# Substitutions in a minibinder directed at an anti-sigma factor antagonist

The target was an anti-sigma factor antagonist from Pseudomonadota, or possibly one domain of it.

Target sequence: MRVAKEVRDDRTVLSIQEDRIDAHNSGELKDVVLKTLEGGAQNVVIDLARVQFIDSSGLGALLSGYKNASLRSSGFALAGLQPRVRSMFELTRLHRVFDIYPSLQLALSA

Starting minibinder, 86 residues: SLKEIFEEILEEAGVDFSFSKKGYVTFYLPKSKKKDWIRIYYNYLNGKAKVFKIESNDGDSDYIDLDFLFDMLEFLLEKYKKEEKQ

The site was largely helical, with a nonpolar surface including Leu59, Leu63, Met88, Leu91, Leu94 and Val97, alongside the basic residues Lys67, Arg93 and Arg96. The binder approached it with strands, loops and its second helix. All structures and binding effects described here were computed, and none has been tested experimentally.

Every substitution was in the binder. Each mutant was built from and compared with the best design so far, termed the reference.

## 1. E55R

Predicted binding was reduced after E55R. Both glutamate and arginine at this strand position only grazed target Leu91, while binder Ser56 gained a hydrogen bond to that residue's backbone. The contacts did not explain the loss, although added positive charge may suit this basic site poorly.

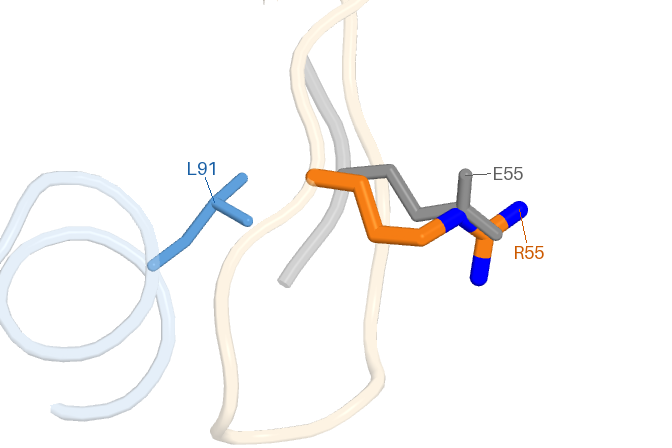
E55R near target Leu91, with the old side chain in gray, the new in orange and the target's residues in blue. Throughout, dashed lines are the polar contacts of just the one model drawn; the text goes by what most predictions agree on, which may be fewer bonds.

## 2. L29F/S56G/F68M/K79R

The L29F/S56G/F68M/K79R mutant looked like a far worse binder in the model, which found no reliable placement for it. Binder Phe68 had rested against target Ser56, Leu59, Gly60, Leu63, Thr92 and Leu94. Flexible methionine may fill that patch less well than a ring, but the other substitutions could equally have been responsible.

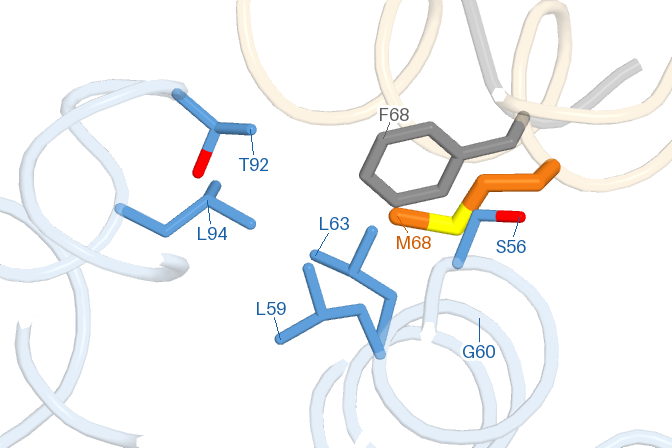
F68M among target Leu59, Leu63, Thr92 and Leu94.

## 3. P30R/D62Y/F68M/L76F

Against the reference, P30R/D62Y/F68M/L76F lost heavily on predicted affinity, and its binding mode was uncertain. Besides again removing the Phe68 ring, it enlarged binder Asp62 and Leu76, which had touched target Met88 and Arg93, respectively. Crowding was plausible, but no single cause was isolated.

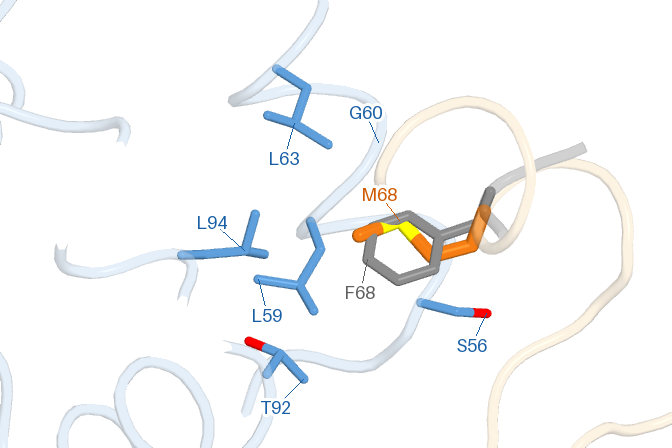
F68M beside target Ser56, Leu59, Gly60 and Leu94.

## 4. G47K/F52A/S56V/D62V

The computed effect of G47K/F52A/S56V/D62V was strongly detrimental, leaving no credible complex. Binder Asp62 had lain against target Met88, whereas Gly47 and Phe52 made no lasting contact. Removing a loop glycine and a strand aromatic may have disturbed the binder's own fold.

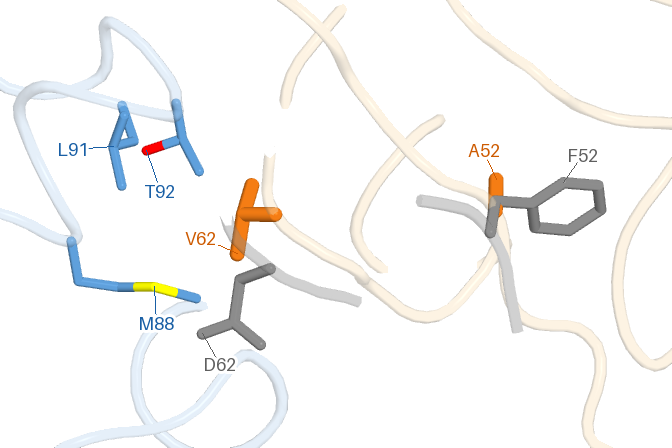
D62V and F52A with target Met88, Leu91 and Thr92.

## 5. D60R

D60R was predicted to leave the binder sticking about as tightly as before. The strand aspartate had only brushed target Ser87 and Leu91, whereas arginine hydrogen-bonded to Ser87 and formed a salt bridge with target Glu90. Binder Asp58, however, lost its bridge to target Arg93, perhaps cancelling the gain. The reference was retained.

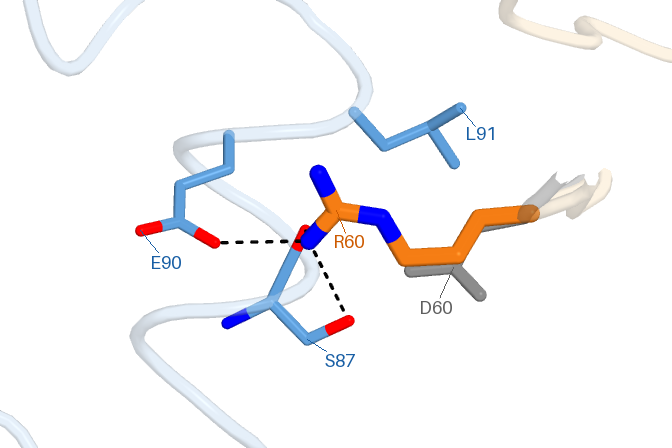
D60R near target Ser87, Glu90 and Leu91.

## 6. F75S

For the F75S mutant, the modeled strength of binding grew. On the second helix, Phe75 had covered target Leu63, Tyr66, Lys67 and Val97, of which serine reached only Val97. In exchange, binder Asp71 and Glu74 formed salt bridges with Lys67, and binder Leu76 gained contact with Val97. The ring had probably obstructed these charge pairs. F75S was carried forward as the reference.

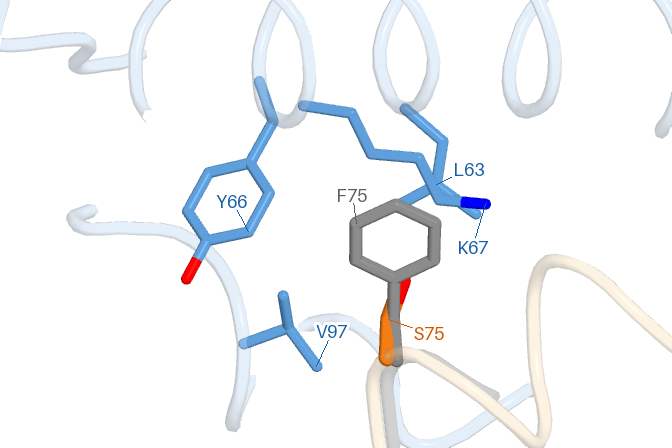
F75S facing target Leu63, Tyr66, Lys67 and Val97.

## 7. Y63I/M72D/K79R/Y80F

Predicted binding fell sharply after Y63I/M72D/K79R/Y80F, and no dependable pose emerged. Binder Met72 had packed against target Thr92 and Leu94, where a partly buried aspartate would be costly to strip of water. That explanation remained tentative because Tyr63, Lys79 and Tyr80 changed too.

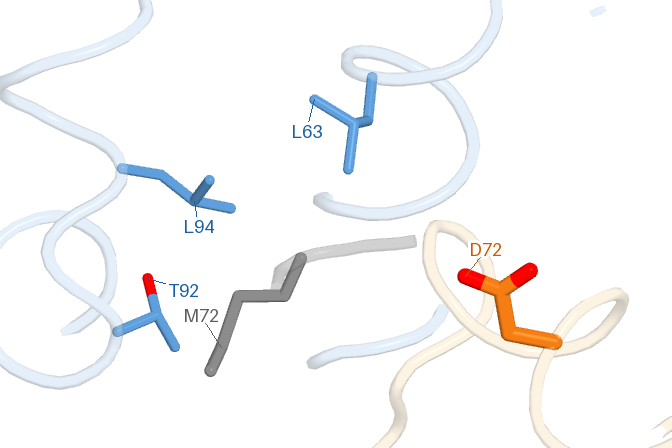
M72D, laid onto the reference pose, near target Leu63, Thr92 and Leu94.

## 8. S56I/I64V/E74P/S75V

S56I/I64V/E74P/S75V appeared to be a much poorer binder, which the model could not place with confidence. Proline removed the carboxylate that had paired with target Lys67 and might have distorted the helix. Binder Ile64, which had touched target Ser56, was also shortened, and both replaced serines became bulkier.

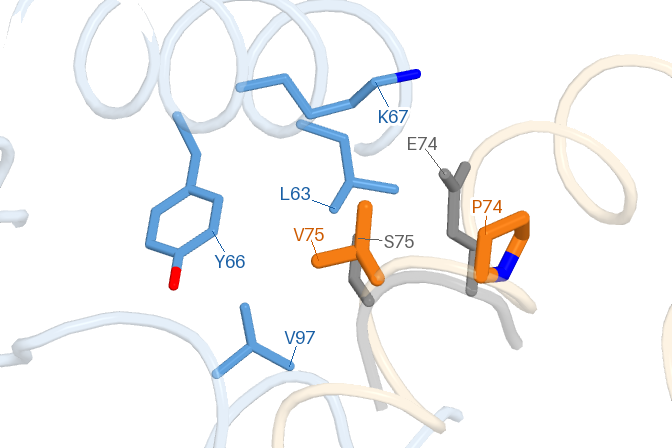
S75V and E74P near target Leu63, Tyr66, Lys67 and Val97.

## 9. S56I

S56I alone lost to the reference by a wide margin on computed affinity, with no trustworthy pose. Binder Ser56 had made only glancing contact with target Leu91 and Arg93. Since glycine and valine had also appeared in unsuccessful mutants, this strand position may need a hydroxyl as well as small size.

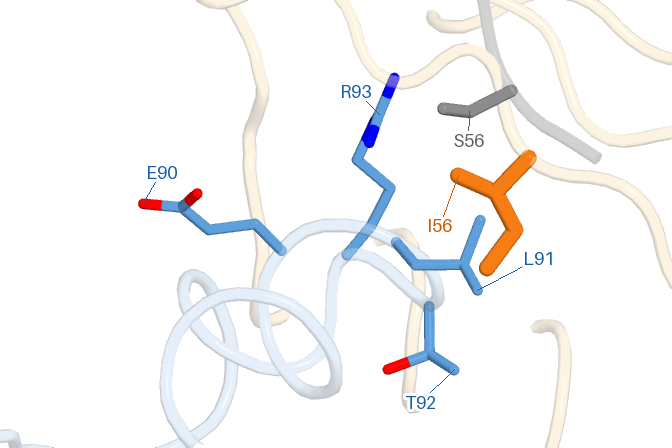
S56I, laid onto the reference pose, beside target Glu90, Leu91, Thr92 and Arg93.

## 10. D60R

On the F75S background, the predicted effect of D60R was neutral. Arginine again engaged target Ser87 and Glu90, and binder Trp37 gained a backbone hydrogen bond to target Arg93. The bridge from binder Asp58 to Arg93 was again lost, suggesting an even trade, and the substitution was not kept.

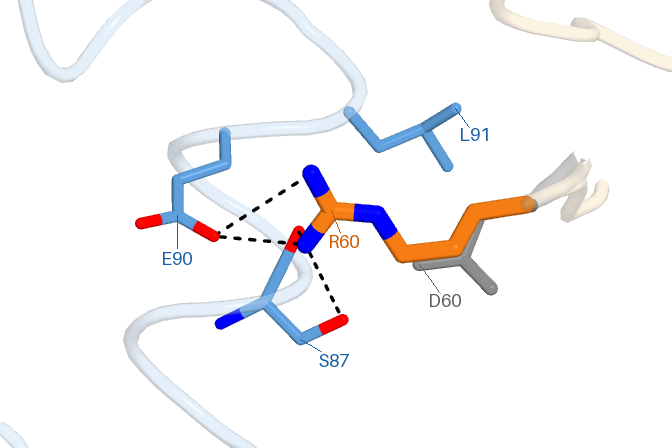
D60R in the F75S background, with target Ser87, Glu90 and Leu91.

## 11. S56A/N57F/D62S/L76V

S56A/N57F/D62S/L76V was expected to make the binder hold far less tightly, and its position on the target was unresolved. Phenylalanine could not replace the side-chain hydrogen bonding of binder Asn57, a partner of target Arg93. The Ser56 hydroxyl was also removed, and the side chains facing target Met88 and Val97 were shortened.

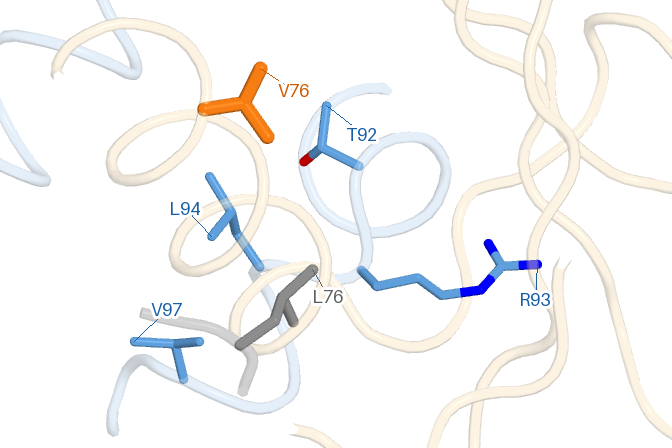
L76V, laid onto the reference pose, near target Arg93, Leu94 and Val97.

## 12. D16E/I38L/L76V/Y80D

For D16E/I38L/L76V/Y80D, the modeled strength of binding shrank greatly, and no convincing complex formed. Binder Ile38 and Leu76 had both leaned on target Arg93, so reshaping them together may have loosened that packing. Tyr80 had scarcely reached target Arg96, and Asp16 lay outside the interface.

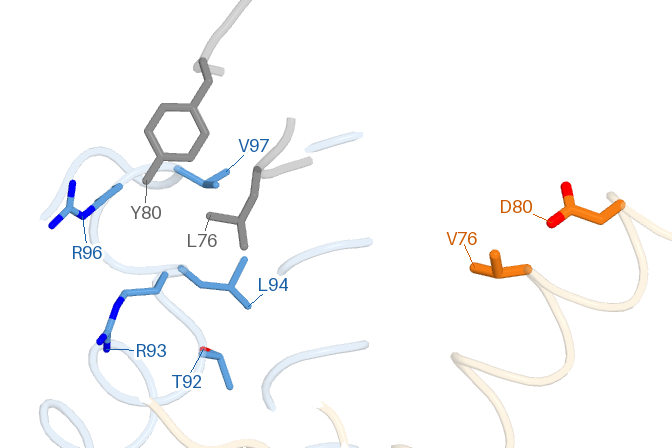
L76V and Y80D, laid onto the reference pose, near target Arg93, Arg96 and Val97.

## 13. S61F

Predicted binding was greatly reduced after S61F, with no reliable pose. Binder Ser61, on a strand, had only skimmed target Leu91. The nearby surface was nonpolar, but there may have been too little room for a ring.

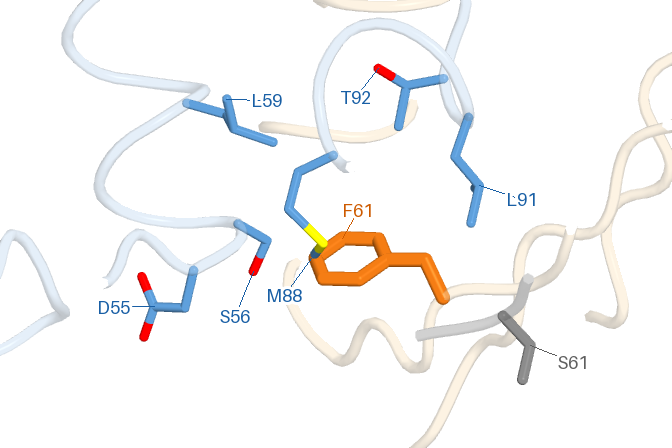
S61F among target Leu59, Met88, Leu91 and Thr92.

## 14. E55G/D60N/S61H/E74A

The E55G/D60N/S61H/E74A mutant looked far weaker than the reference in the model and lacked a well-defined binding mode. It again put a ring at binder position 61, placed glycine in a strand and removed the Glu74 bridge to target Lys67. Their contributions could not be separated.

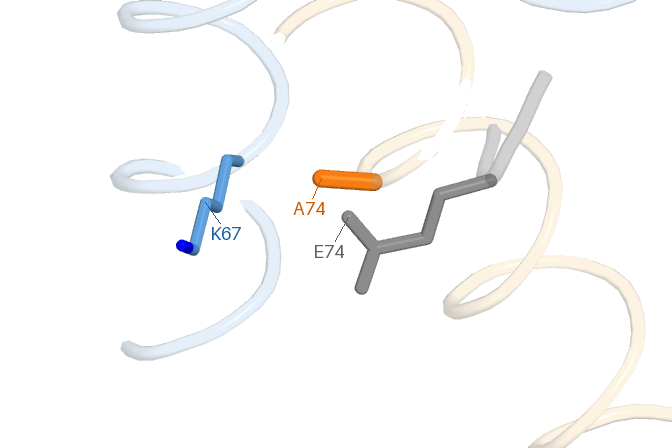
E74A opposite target Lys67.

## 15. E55R/E74K/L76V/K79E

E55R/E74K/L76V/K79E lost to the reference on predicted affinity. Lys74 no longer paired with target Lys67, and Val76 kept contact with target Arg93 but not Val97. Binder Glu79 touched target Arg96 and Val97 without forming a salt bridge, while binder Asp36 lost its bridge to Arg96. E55R had been unfavorable alone and may have contributed.

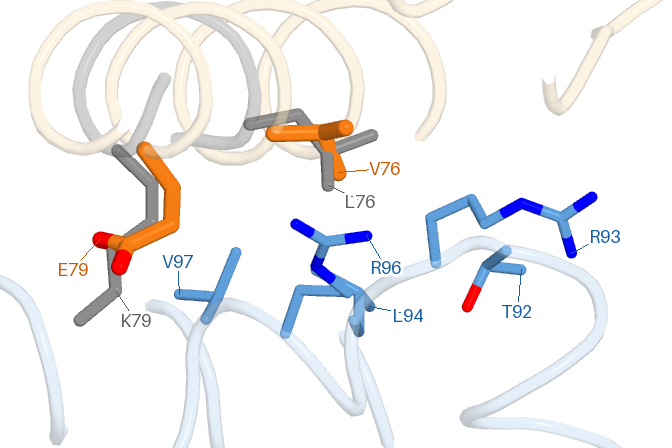
L76V and K79E near target Arg93, Arg96 and Val97.

## 16. I38V/F68L/D71N/E74Q

The computed effect of I38V/F68L/D71N/E74Q was severely detrimental. Binder Val38 still met target Arg93, but Leu68 reached only target Ser56 and Leu59, giving up Gly60, Thr92 and Leu94. The amides at binder positions 71 and 74 offered target Lys67 hydrogen bonds in place of salt bridges, and binder Asp58 lost its bridge to Arg93. Poorer packing and weaker charge pairing probably acted together.

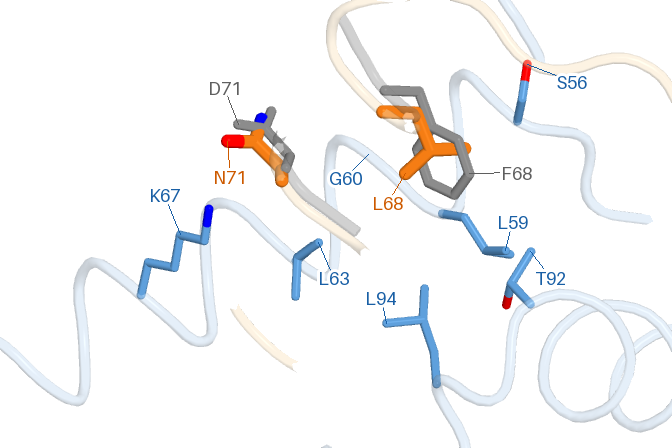
F68L and D71N with target Leu59, Lys67, Thr92 and Leu94.

## 17. E55F/Y63L/F68Y/L76A

E55F/Y63L/F68Y/L76A was predicted to make the binder stick much less tightly, and it could not be reliably positioned. Tyrosine brought a hydroxyl to the largely nonpolar seat of binder Phe68, and alanine removed most of the side chain that had met target Arg93 and Val97. The two strand substitutions may also have mattered.

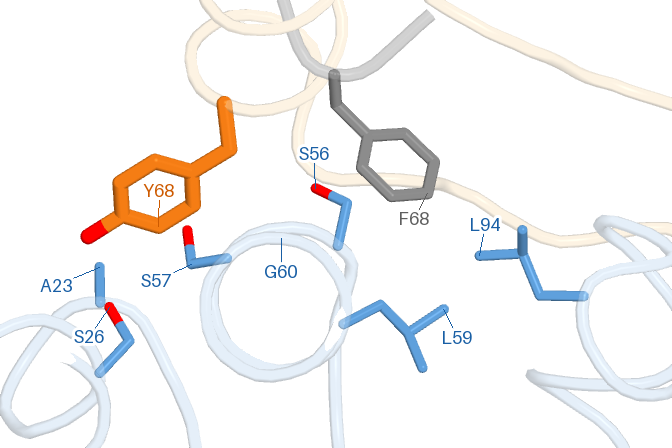
F68Y, laid onto the reference pose, near target Ser56, Leu59, Gly60 and Leu94.

## 18. Y63K

For Y63K, the expected strength of binding dropped steeply, leaving no credible pose. Binder Tyr63 had been only marginally in contact with target Ser56, which did not account for so large an effect. Its ring may have supported the binder's sheet, consistent with the poor results of mutants carrying isoleucine or leucine there.

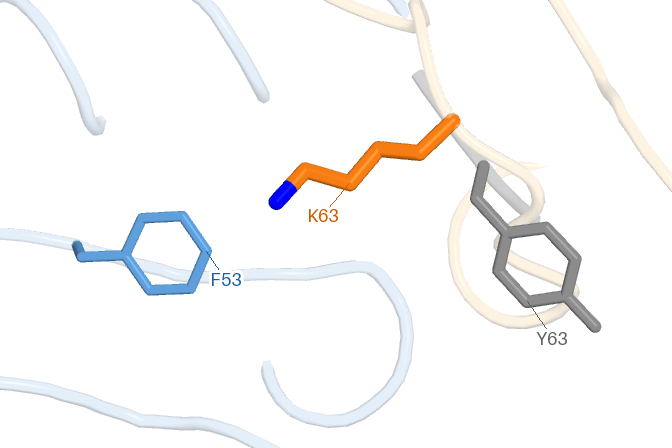
Y63K near target Phe53.

## 19. K31D/W37Y/I38F/D60A

Predicted binding improved after K31D/W37Y/I38F/D60A. On its strand, Phe38 extended the isoleucine's contact with target Arg93 to Thr92, and Ala60 packed against target Leu91, which aspartate had only brushed. Asp31 brought negative charge near target Arg96, while Tyr37 made no lasting contact. These changes apparently outweighed some packing lost by binder Ile54, Phe68 and Met72, though none could be credited individually. All four were carried forward.

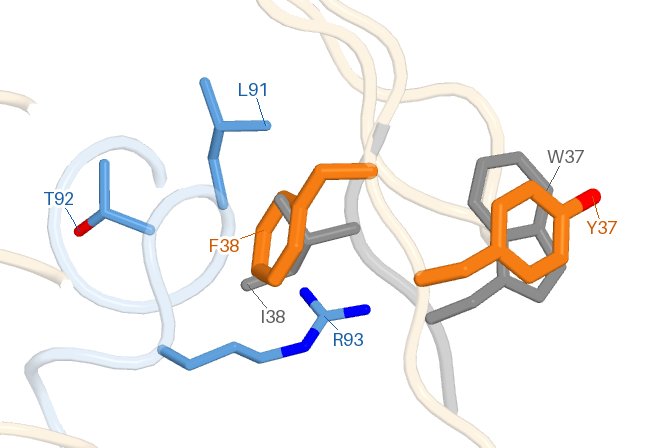
I38F and W37Y near target Leu91, Thr92 and Arg93.

## The final design and the preferences of the target

The best design, K31D/W37Y/I38F/D60A/F75S, had a confidently modeled interface and was predicted to bind far better than the starting design.

Final sequence: SLKEIFEEILEEAGVDFSFSKKGYVTFYLPDSKKKDYFRIYYNYLNGKAKVFKIESNDGASDYIDLDFLFDMLESLLEKYKKEEKQ

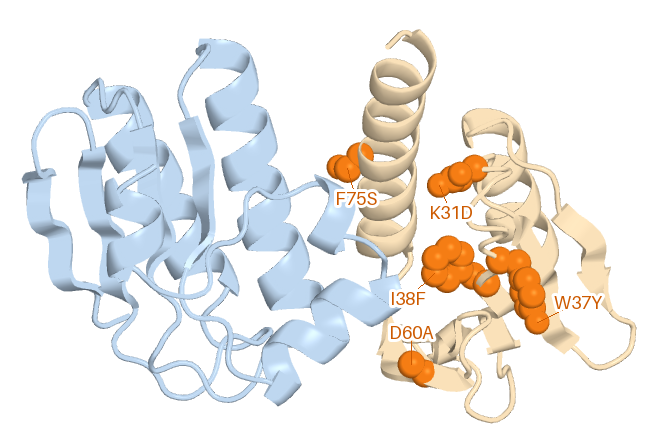
The final complex, with the target in pale blue, the binder in pale orange and the side chains that differ from the start as orange spheres.

The predictions favored nonpolar packing bordered by acidic side chains. Binder Phe68 sat against target Ser56, Leu59, Thr92 and Leu94, flanked by binder Ile64 and Met72. Binder Phe38 met target Thr92 and Arg93, Ala60 met Leu91, and Leu76 met Arg93, Leu94 and Val97. Around them, binder Asp36 bridged target Arg93 and Arg96, Asn57 and Asp58 engaged Arg93, and Asp71 and Glu74 paired with Lys67. A small serine at binder position 75 appeared to permit that last pairing.

The predictions also favored keeping binder Ser56, Ser61 and Tyr63, despite their sparse contacts. They argued against bulky side chains at these serines, an aromatic ring at 75 and arginine at 55. Replacing Phe68, shortening Leu76 or neutralizing the acids facing target Lys67 also appeared best avoided, although that evidence came only from combined substitutions.